A binder for this site on ATP synthase subunits region ORF 7 faces a mixed surface of strands and loops. It has to cover nonpolar side chains while also accommodating the polar side chains and backbone groups among them, which are costly to bury without a hydrogen-bond partner.

Target sequence: MLRLGASVGVHQGSRILFSDFADGGQMWTGNGPREYRLDVTFPEPFTRTPAVTVGLSMWDMDHKTNSRMDIGAENITPQGFQIVFKTWGDTRIARVRADWLAIGSVRDDEDWEIE

Starting binder sequence: DNELSLEQALQILRRLENSLQQYEYYYQYYGYGYGDDGDDEGFYYFSQNYENLQEAAVAVRRYIRRKQRRQRQ

This is the structural model for those sequences.
């Protein structure tokens, strides 16, 4: 976890959420409301609930359907959160990549136990 | 060292500001004048993340100023 001085931690990540064109998954083949959830666990816990933001950095969609995408963070705790990606209607999505940022209070790194 | 570089901190600030702008747009569209739909807990957690993002942006701006001063020394 990267640090902003002694007491603020930063965690960032990037992940392909699904590859449903290749795998025949419901984001590509399905219809109506569909969602994908990914649990993210922080490498060390924050001391209290952090701020989290999630966004898409890549999306590969069928050009003949309307673009319907909703991504966010849910169940944010000091230990982790859940990425939730949603689509609906006739939208066909081959794959997406999500990027996230978590930032908040962490245990002070200057508290040495080594010697 | 696991300390953020100036470039990393500037990129993080941009991400925070973009996220805050999305929250402010949401409040404009759904905010004052809409009735309570019975999901007070959901709105509480949404509002809490917005406040946490604001606090984080303040902290990052202070860090950037400090790091810029130290690079001049």
């Amino acid at each position: 976890m990267l640090r902003l001085g002694a007491s603020v931690g930063v965690h960032q990540g990037s992940r392909i959420l699904f590859s449903d064109f290749a795998d025949g998954g419901q984001m590509w083949t399905g219809n109506g409301p569909r969602e994908y959830r990914l649990d993210v666990t922080f490498p060390e816990p924050f001391t209290r609930t952090p701020a989290v933001t999630v966004g898409l950095s890549m999306w590969d969609m069928d050009h003949k359907t309307n673009s319907r995408m909703d991504i966010g963070a849910e169940n944010i705790t000091p230990q982790g959160f859940q990425i939730v990606f949603k689509t609906w209607g006739d939208t066909r999505i081959a794959r997406v990549r999500a990027d996230w940022l978590a930032i908040g209070s962490v245990r002070d790194d200057e508290d040495w136990e080594i010697e | 060292d696991n300390e953020l570089s100036l470039e990393q901190a500037l990129q993080i600030l941009r991400r925070l500001e973009n996220s805050l702008q999305q929250y402010e747009y949401y409040y404009q569209y759904y905010g004052y004048g809409y009735g309570d739909d019975g999901d007070d807990e959901g709105f509480y957690y949404f509002s809490q993340n917005y406040e946490n993002l604001q606090e984080a942006a303040v902290a990052v701006r202070r860090y950037i100023r400090r790091k810029q001063r130290r690079q001049r020394q």

The binder has 73 residues and meets the target with its N-terminal loop and two helices. All structures and effects on binding here are computed predictions, not measurements. Each mutant is built on and compared with the parent sequence, the best design so far. Residues belong to the binder unless marked as the target's.

## Mutant 1: E3Q+I12Q

E3Q+I12Q comes out far behind in the prediction. In the parent sequence, loop residue E3 only grazes target R3, while I12 in helix 1 rests against target V10 and L101. The mutant cannot be placed reliably. A polar amide probably suits that nonpolar patch poorly, though the effect of E3Q cannot be separated out.

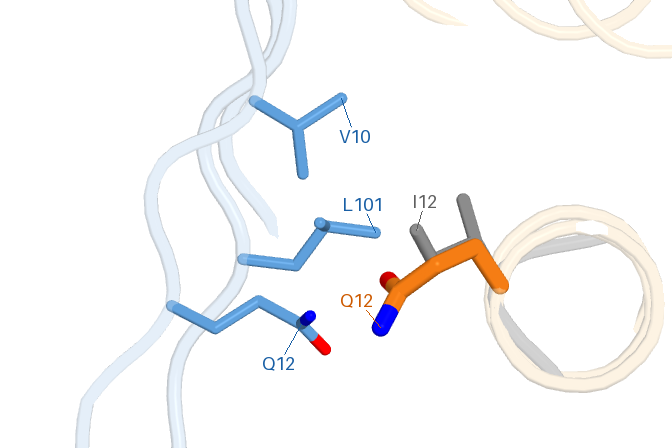
I12Q overlaid on the parent pose, with the old side chain gray, the new one orange, and target V10, Q12 and L101 blue. Throughout, dashed lines are the polar contacts of just the one model drawn; the discussion ignores those that don't recur across predictions.

## Mutant 2: D1S+Y45F

D1S+Y45F is a better predicted binder and becomes the parent sequence. Neither original residue holds a steady contact. The new S1 brushes target D109, and F45 in helix 2 still has no steady partner. Removing a negative charge near an aspartate may help, but the contacts do not explain the gain.

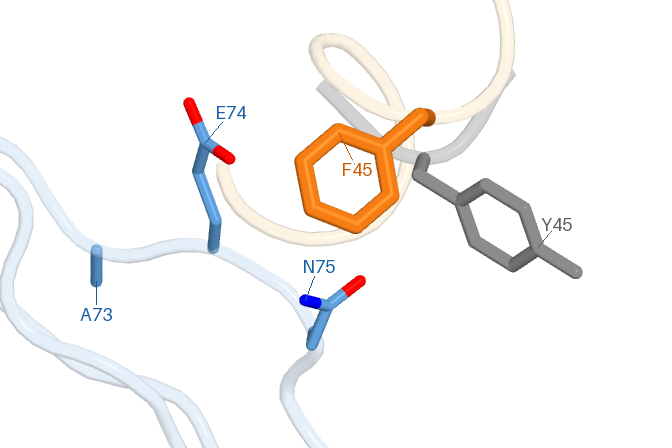
Y45F with target A73, E74 and N75.

## Mutant 3: S19G+N49S

By the model, S19G+N49S is much less likely to bind. S19 in helix 1 normally touches and hydrogen-bonds to target T53, while N49 in helix 2 bonds to the backbone of target V52 and lies against target I76. No dependable pose emerges once they are shortened, perhaps because these polar contacts help position the helices.

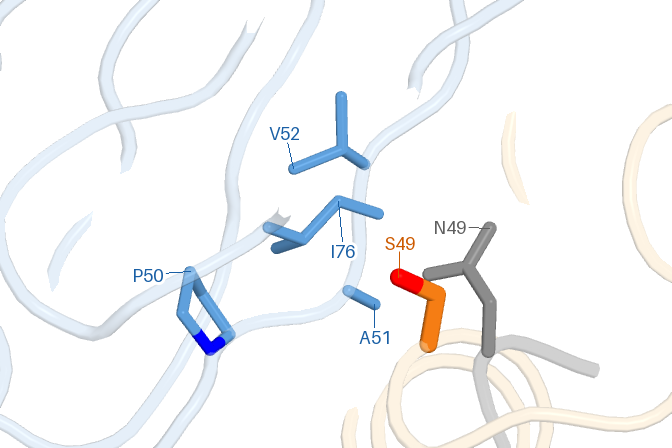
N49S overlaid on the parent pose, with target P50, A51, V52 and I76.

## Mutant 4: L4R+Y63F

L4R+Y63F is a poorer predicted binder. L4 nestles against target L2, R3 and L4 and forms a backbone hydrogen bond with target R3; arginine keeps none of this. F63 in helix 2 retains the contact with target L4 and adds target G5. The binder shifts, gaining contacts at Q8 and L16 but losing some at N2 and N49. A long, charged side chain may unsettle the loop pairing.

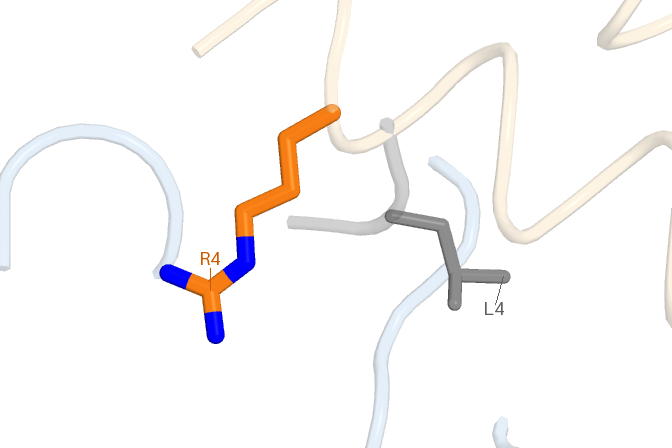
L4R, with the parent binder overlaid on the new pose.

## Mutant 5: S19H+A59M

The prediction puts S19H+A59M far behind. H19 touches target T53 and V54 but lacks serine's hydrogen bond. In helix 2, M59 reaches target V8, where alanine only skimmed target L4. The pose moves, R15 loses its bond to the backbone of target W100, and N49 leaves target I76. The added bulk may push the helices out of position.

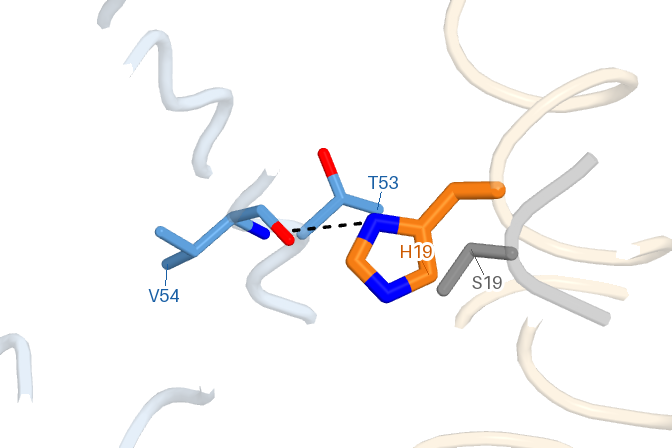
S19H with target T53 and V54.

## Mutant 6: Q28Y+Q48L

Q28Y+Q48L comes out behind in the prediction. Position 28 in helix 1 and position 48 in helix 2 have no lasting target contact before or after mutation, so the contacts offer no explanation.

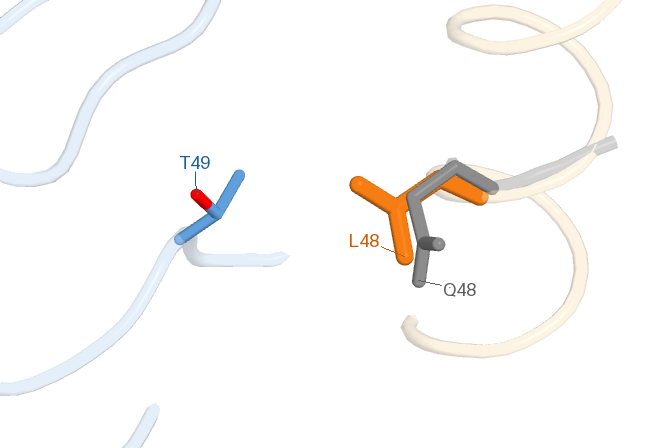
Q48L with target T49.

## Mutant 7: A56G+V60I

A56G+V60I is a much poorer predicted binder. In helix 2, the methyl group of A56 sits against target I103, and glycine nearly loses that contact. I60 meets target L4 more fully than valine does, yet the pair still suffers. Glycine may both leave a gap and destabilize the helix.

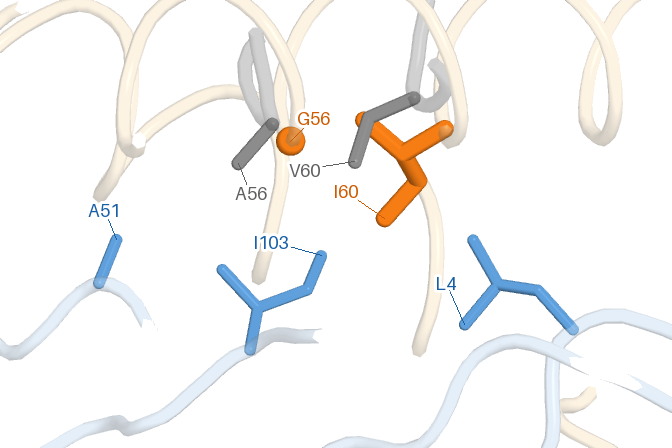
A56G+V60I with target L4, A51 and I103.

## Mutant 8: R15H+L53I

With R15H+L53I, modelled binding becomes far less likely. R15 in helix 1 lies along target L101 and hydrogen-bonds to target Q12 and the backbone of target W100; histidine merely grazes target L101. In helix 2, I53 keeps leucine's contact with target A51 and adds target T53, which loses its hydrogen bond to S19. Either histidine's shorter reach or crowding by isoleucine could be responsible.

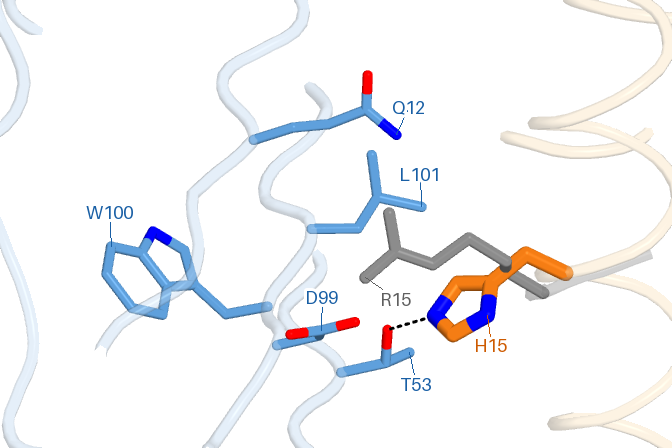
R15H with target Q12, T53, D99, W100 and L101.

## Mutant 9: L16Y+F45W

L16Y+F45W falls far behind in the prediction. L16 in helix 1 presses on target L101 in the parent sequence, whereas F45 has no steady contact. The mutant has no trustworthy pose to inspect, but tyrosine may be too large or polar for leucine's place.

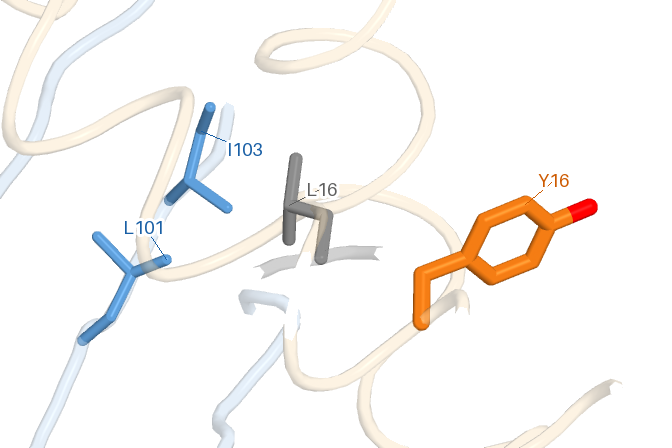
L16Y overlaid on the parent pose, with target L101 and I103.

## Mutant 10: E3R+L4M

E3R+L4M is less likely to bind, by the model. Arginine at position 3, like glutamate, makes only glancing contacts, now including target D109. M4 preserves the backbone bond and the contacts with target L2 and L4, but leans on target V10 in place of target R3. These modest changes do not clearly explain the loss.

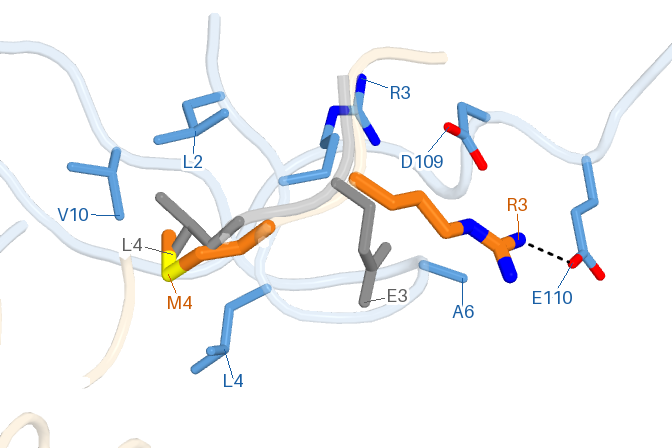
E3R+L4M with target L2, R3, L4, V10 and D109.

## Mutant 11: L4A+R15I

L4A+R15I comes out ahead in the prediction and joins D1S+Y45F in the parent sequence. A4 keeps the backbone bond to target R3 and still touches target L2 and L4. I15 gives up arginine's hydrogen bonds but stays against target L101. Elsewhere, Q8 gains target L2, Y63 gains target G5, and L16 moves from target L101 to target I103.

Nonpolar packing may matter more than hydrogen bonding at position 15, which would also fit histidine's result, and a small residue seems sufficient at position 4. Neither mutation can be credited alone.

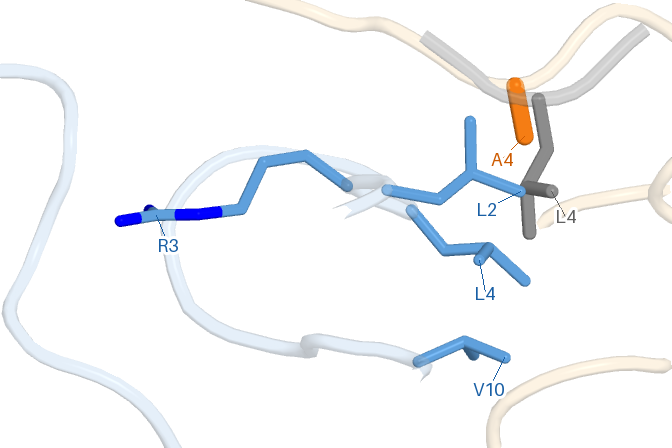
L4A with target L2, R3, L4 and V10.

## Mutant 12: L53F+A56Y

L53F+A56Y is a poorer predicted binder than the new parent sequence. F53 spreads beyond target A51 to target V52, T53 and I103. Y56 keeps target I103, adds target G104 and hydrogen-bonds to the backbone of target S105. Meanwhile N52 loses target A51, suggesting that the rings gain contact at the expense of overall fit.

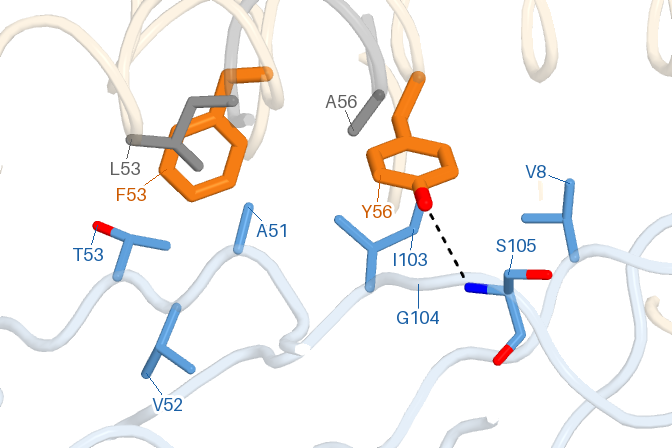
L53F+A56Y with target A51, V52, T53, I103, G104 and S105.

## Mutant 13: D39E+A56Y

D39E+A56Y comes out about level in the prediction and is not carried forward. Loop position 39 has no steady contact with either side chain. Y56 again adds target G104 and the backbone bond to target S105, and also reaches target V8. Tyrosine thus seems tolerated, which points to L53F as the likelier liability in mutant 12.

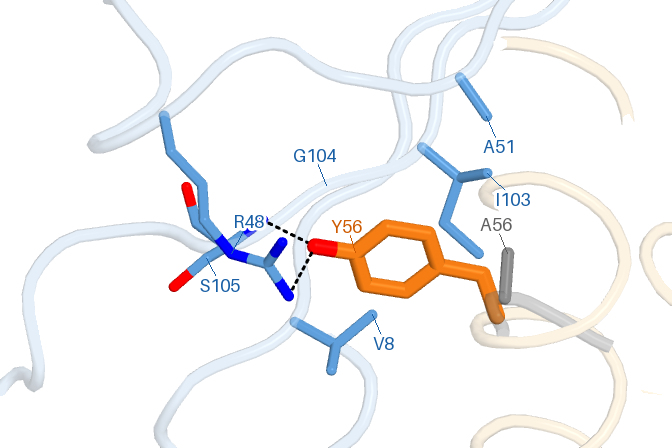
A56Y with target V8, I103, G104 and S105.

## Mutant 14: Y34I+A56V

The model rates Y34I+A56V much less likely to bind. Loop position 34 holds no steady contact either way. V56 trades target I103 for target V8 and G104, and I12 trades target L101 for target L4. N52 gains a bond to the target backbone, but N49 loses its own and S19 no longer packs against target T53. Valine branches close to the backbone, so it may fit this helical position less easily than alanine or tyrosine.

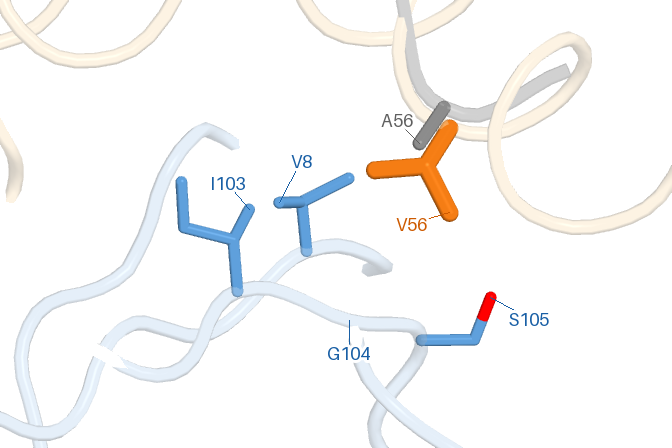
A56V with target V8, I103, G104 and S105, the parent binder overlaid on the new pose.

## Mutant 15: A4R+I12H

A4R+I12H trails far behind in the prediction. The parent sequence sets A4 against target L2 and L4, and I12 against target V10 and L101; the mutant finds no reliable placement. As in mutants 1 and 4, charged or polar side chains appear ill suited to these nonpolar neighbors.

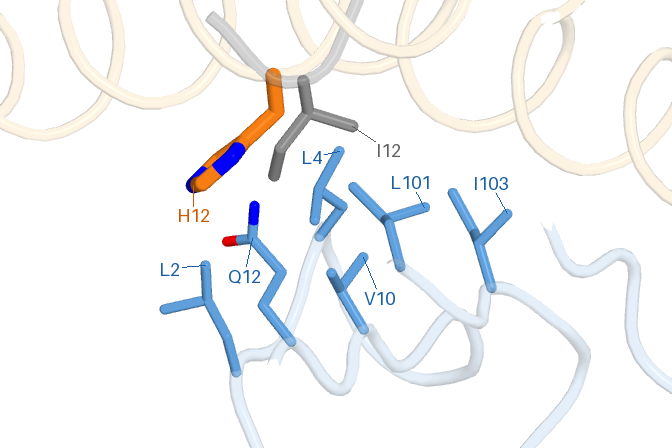
I12H overlaid on the parent pose, with target L2, L4, V10, Q12, L101 and I103.

## Mutant 16: N49K+L53F

N49K+L53F is a far poorer predicted binder. Lysine bonds to the backbone of target A73, abandoning asparagine's contacts with target V52 and I76. F53 again extends to target V52 and T53, while S19 loses its packing on target T53 and E3 its bond to the backbone of target G5. Lysine may be too long to replace asparagine, and the ring may crowd S19.

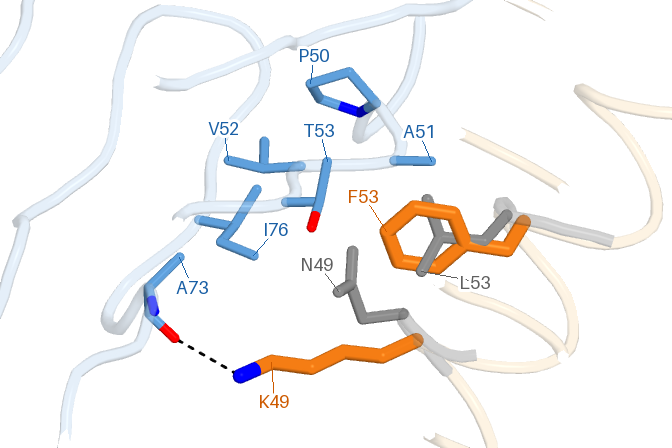
N49K+L53F with target A51, V52, T53, A73 and I76.

## Mutant 17: Y34N+N49G

Y34N+N49G comes out behind in the prediction. Position 34 remains without a steady partner, and glycine loses both the bond to the backbone of target V52 and the contact with target I76. Removing the N49 side chain is the more plausible cause.

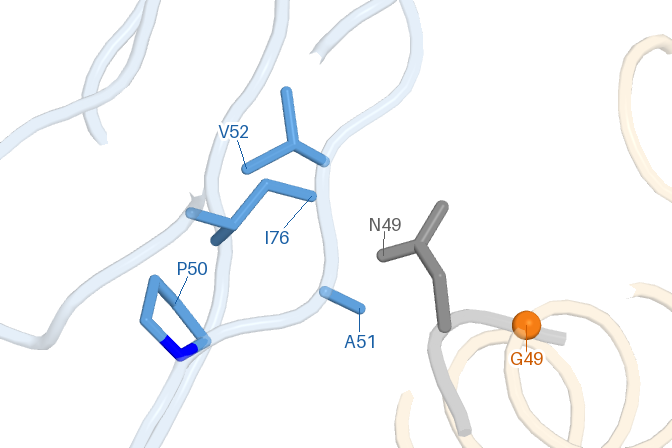
N49G with target P50, A51, V52 and I76.

## What the predictions favor

The best design is D1S+L4A+R15I+Y45F, a far better predicted binder than the start, with a confidently modelled interface.

Final binder sequence: SNEASLEQALQILRILENSLQQYEYYYQYYGYGYGDDGDDEGFYFFSQNYENLQEAAVAVRRYIRRKQRRQRQ

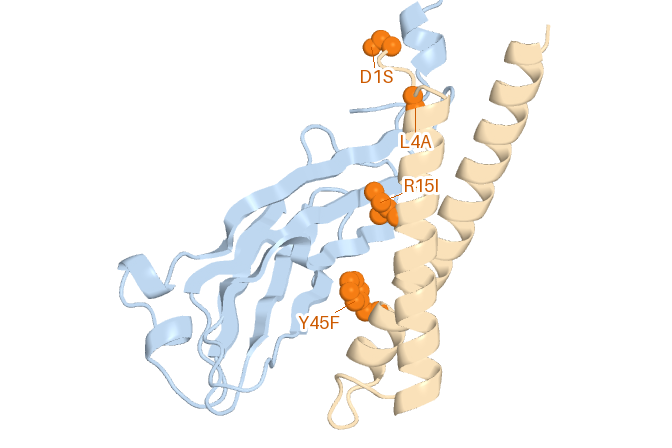
The final complex, with the target pale blue, the binder pale orange, and side chains that differ from the start as orange spheres.

Because the mutations come in pairs, preferences at single positions are inferences. The predictions favor an N-terminal loop that pairs with the backbone of target R3, with alanine sufficient at position 4. In helix 1, they favor aliphatic residues at 12, 15 and 16 over target V10, L101 and I103. Helix 2 extends the packing with F45 on target E74 and I76, L53 on target A51, A56 on target I103, and V60 and Y63 on target L4. Short polar side chains supply hydrogen bonds, S19 to target T53 and N49 to the backbone of target V52.

The predictions disfavor designs with arginine at 4, polar residues at 12, histidine at 15, aromatic rings at 16 or 53, glycine or valine at 56, or replacements for S19 and N49. They generally favor keeping a compact fit over enlarging side chains to reach more of the target.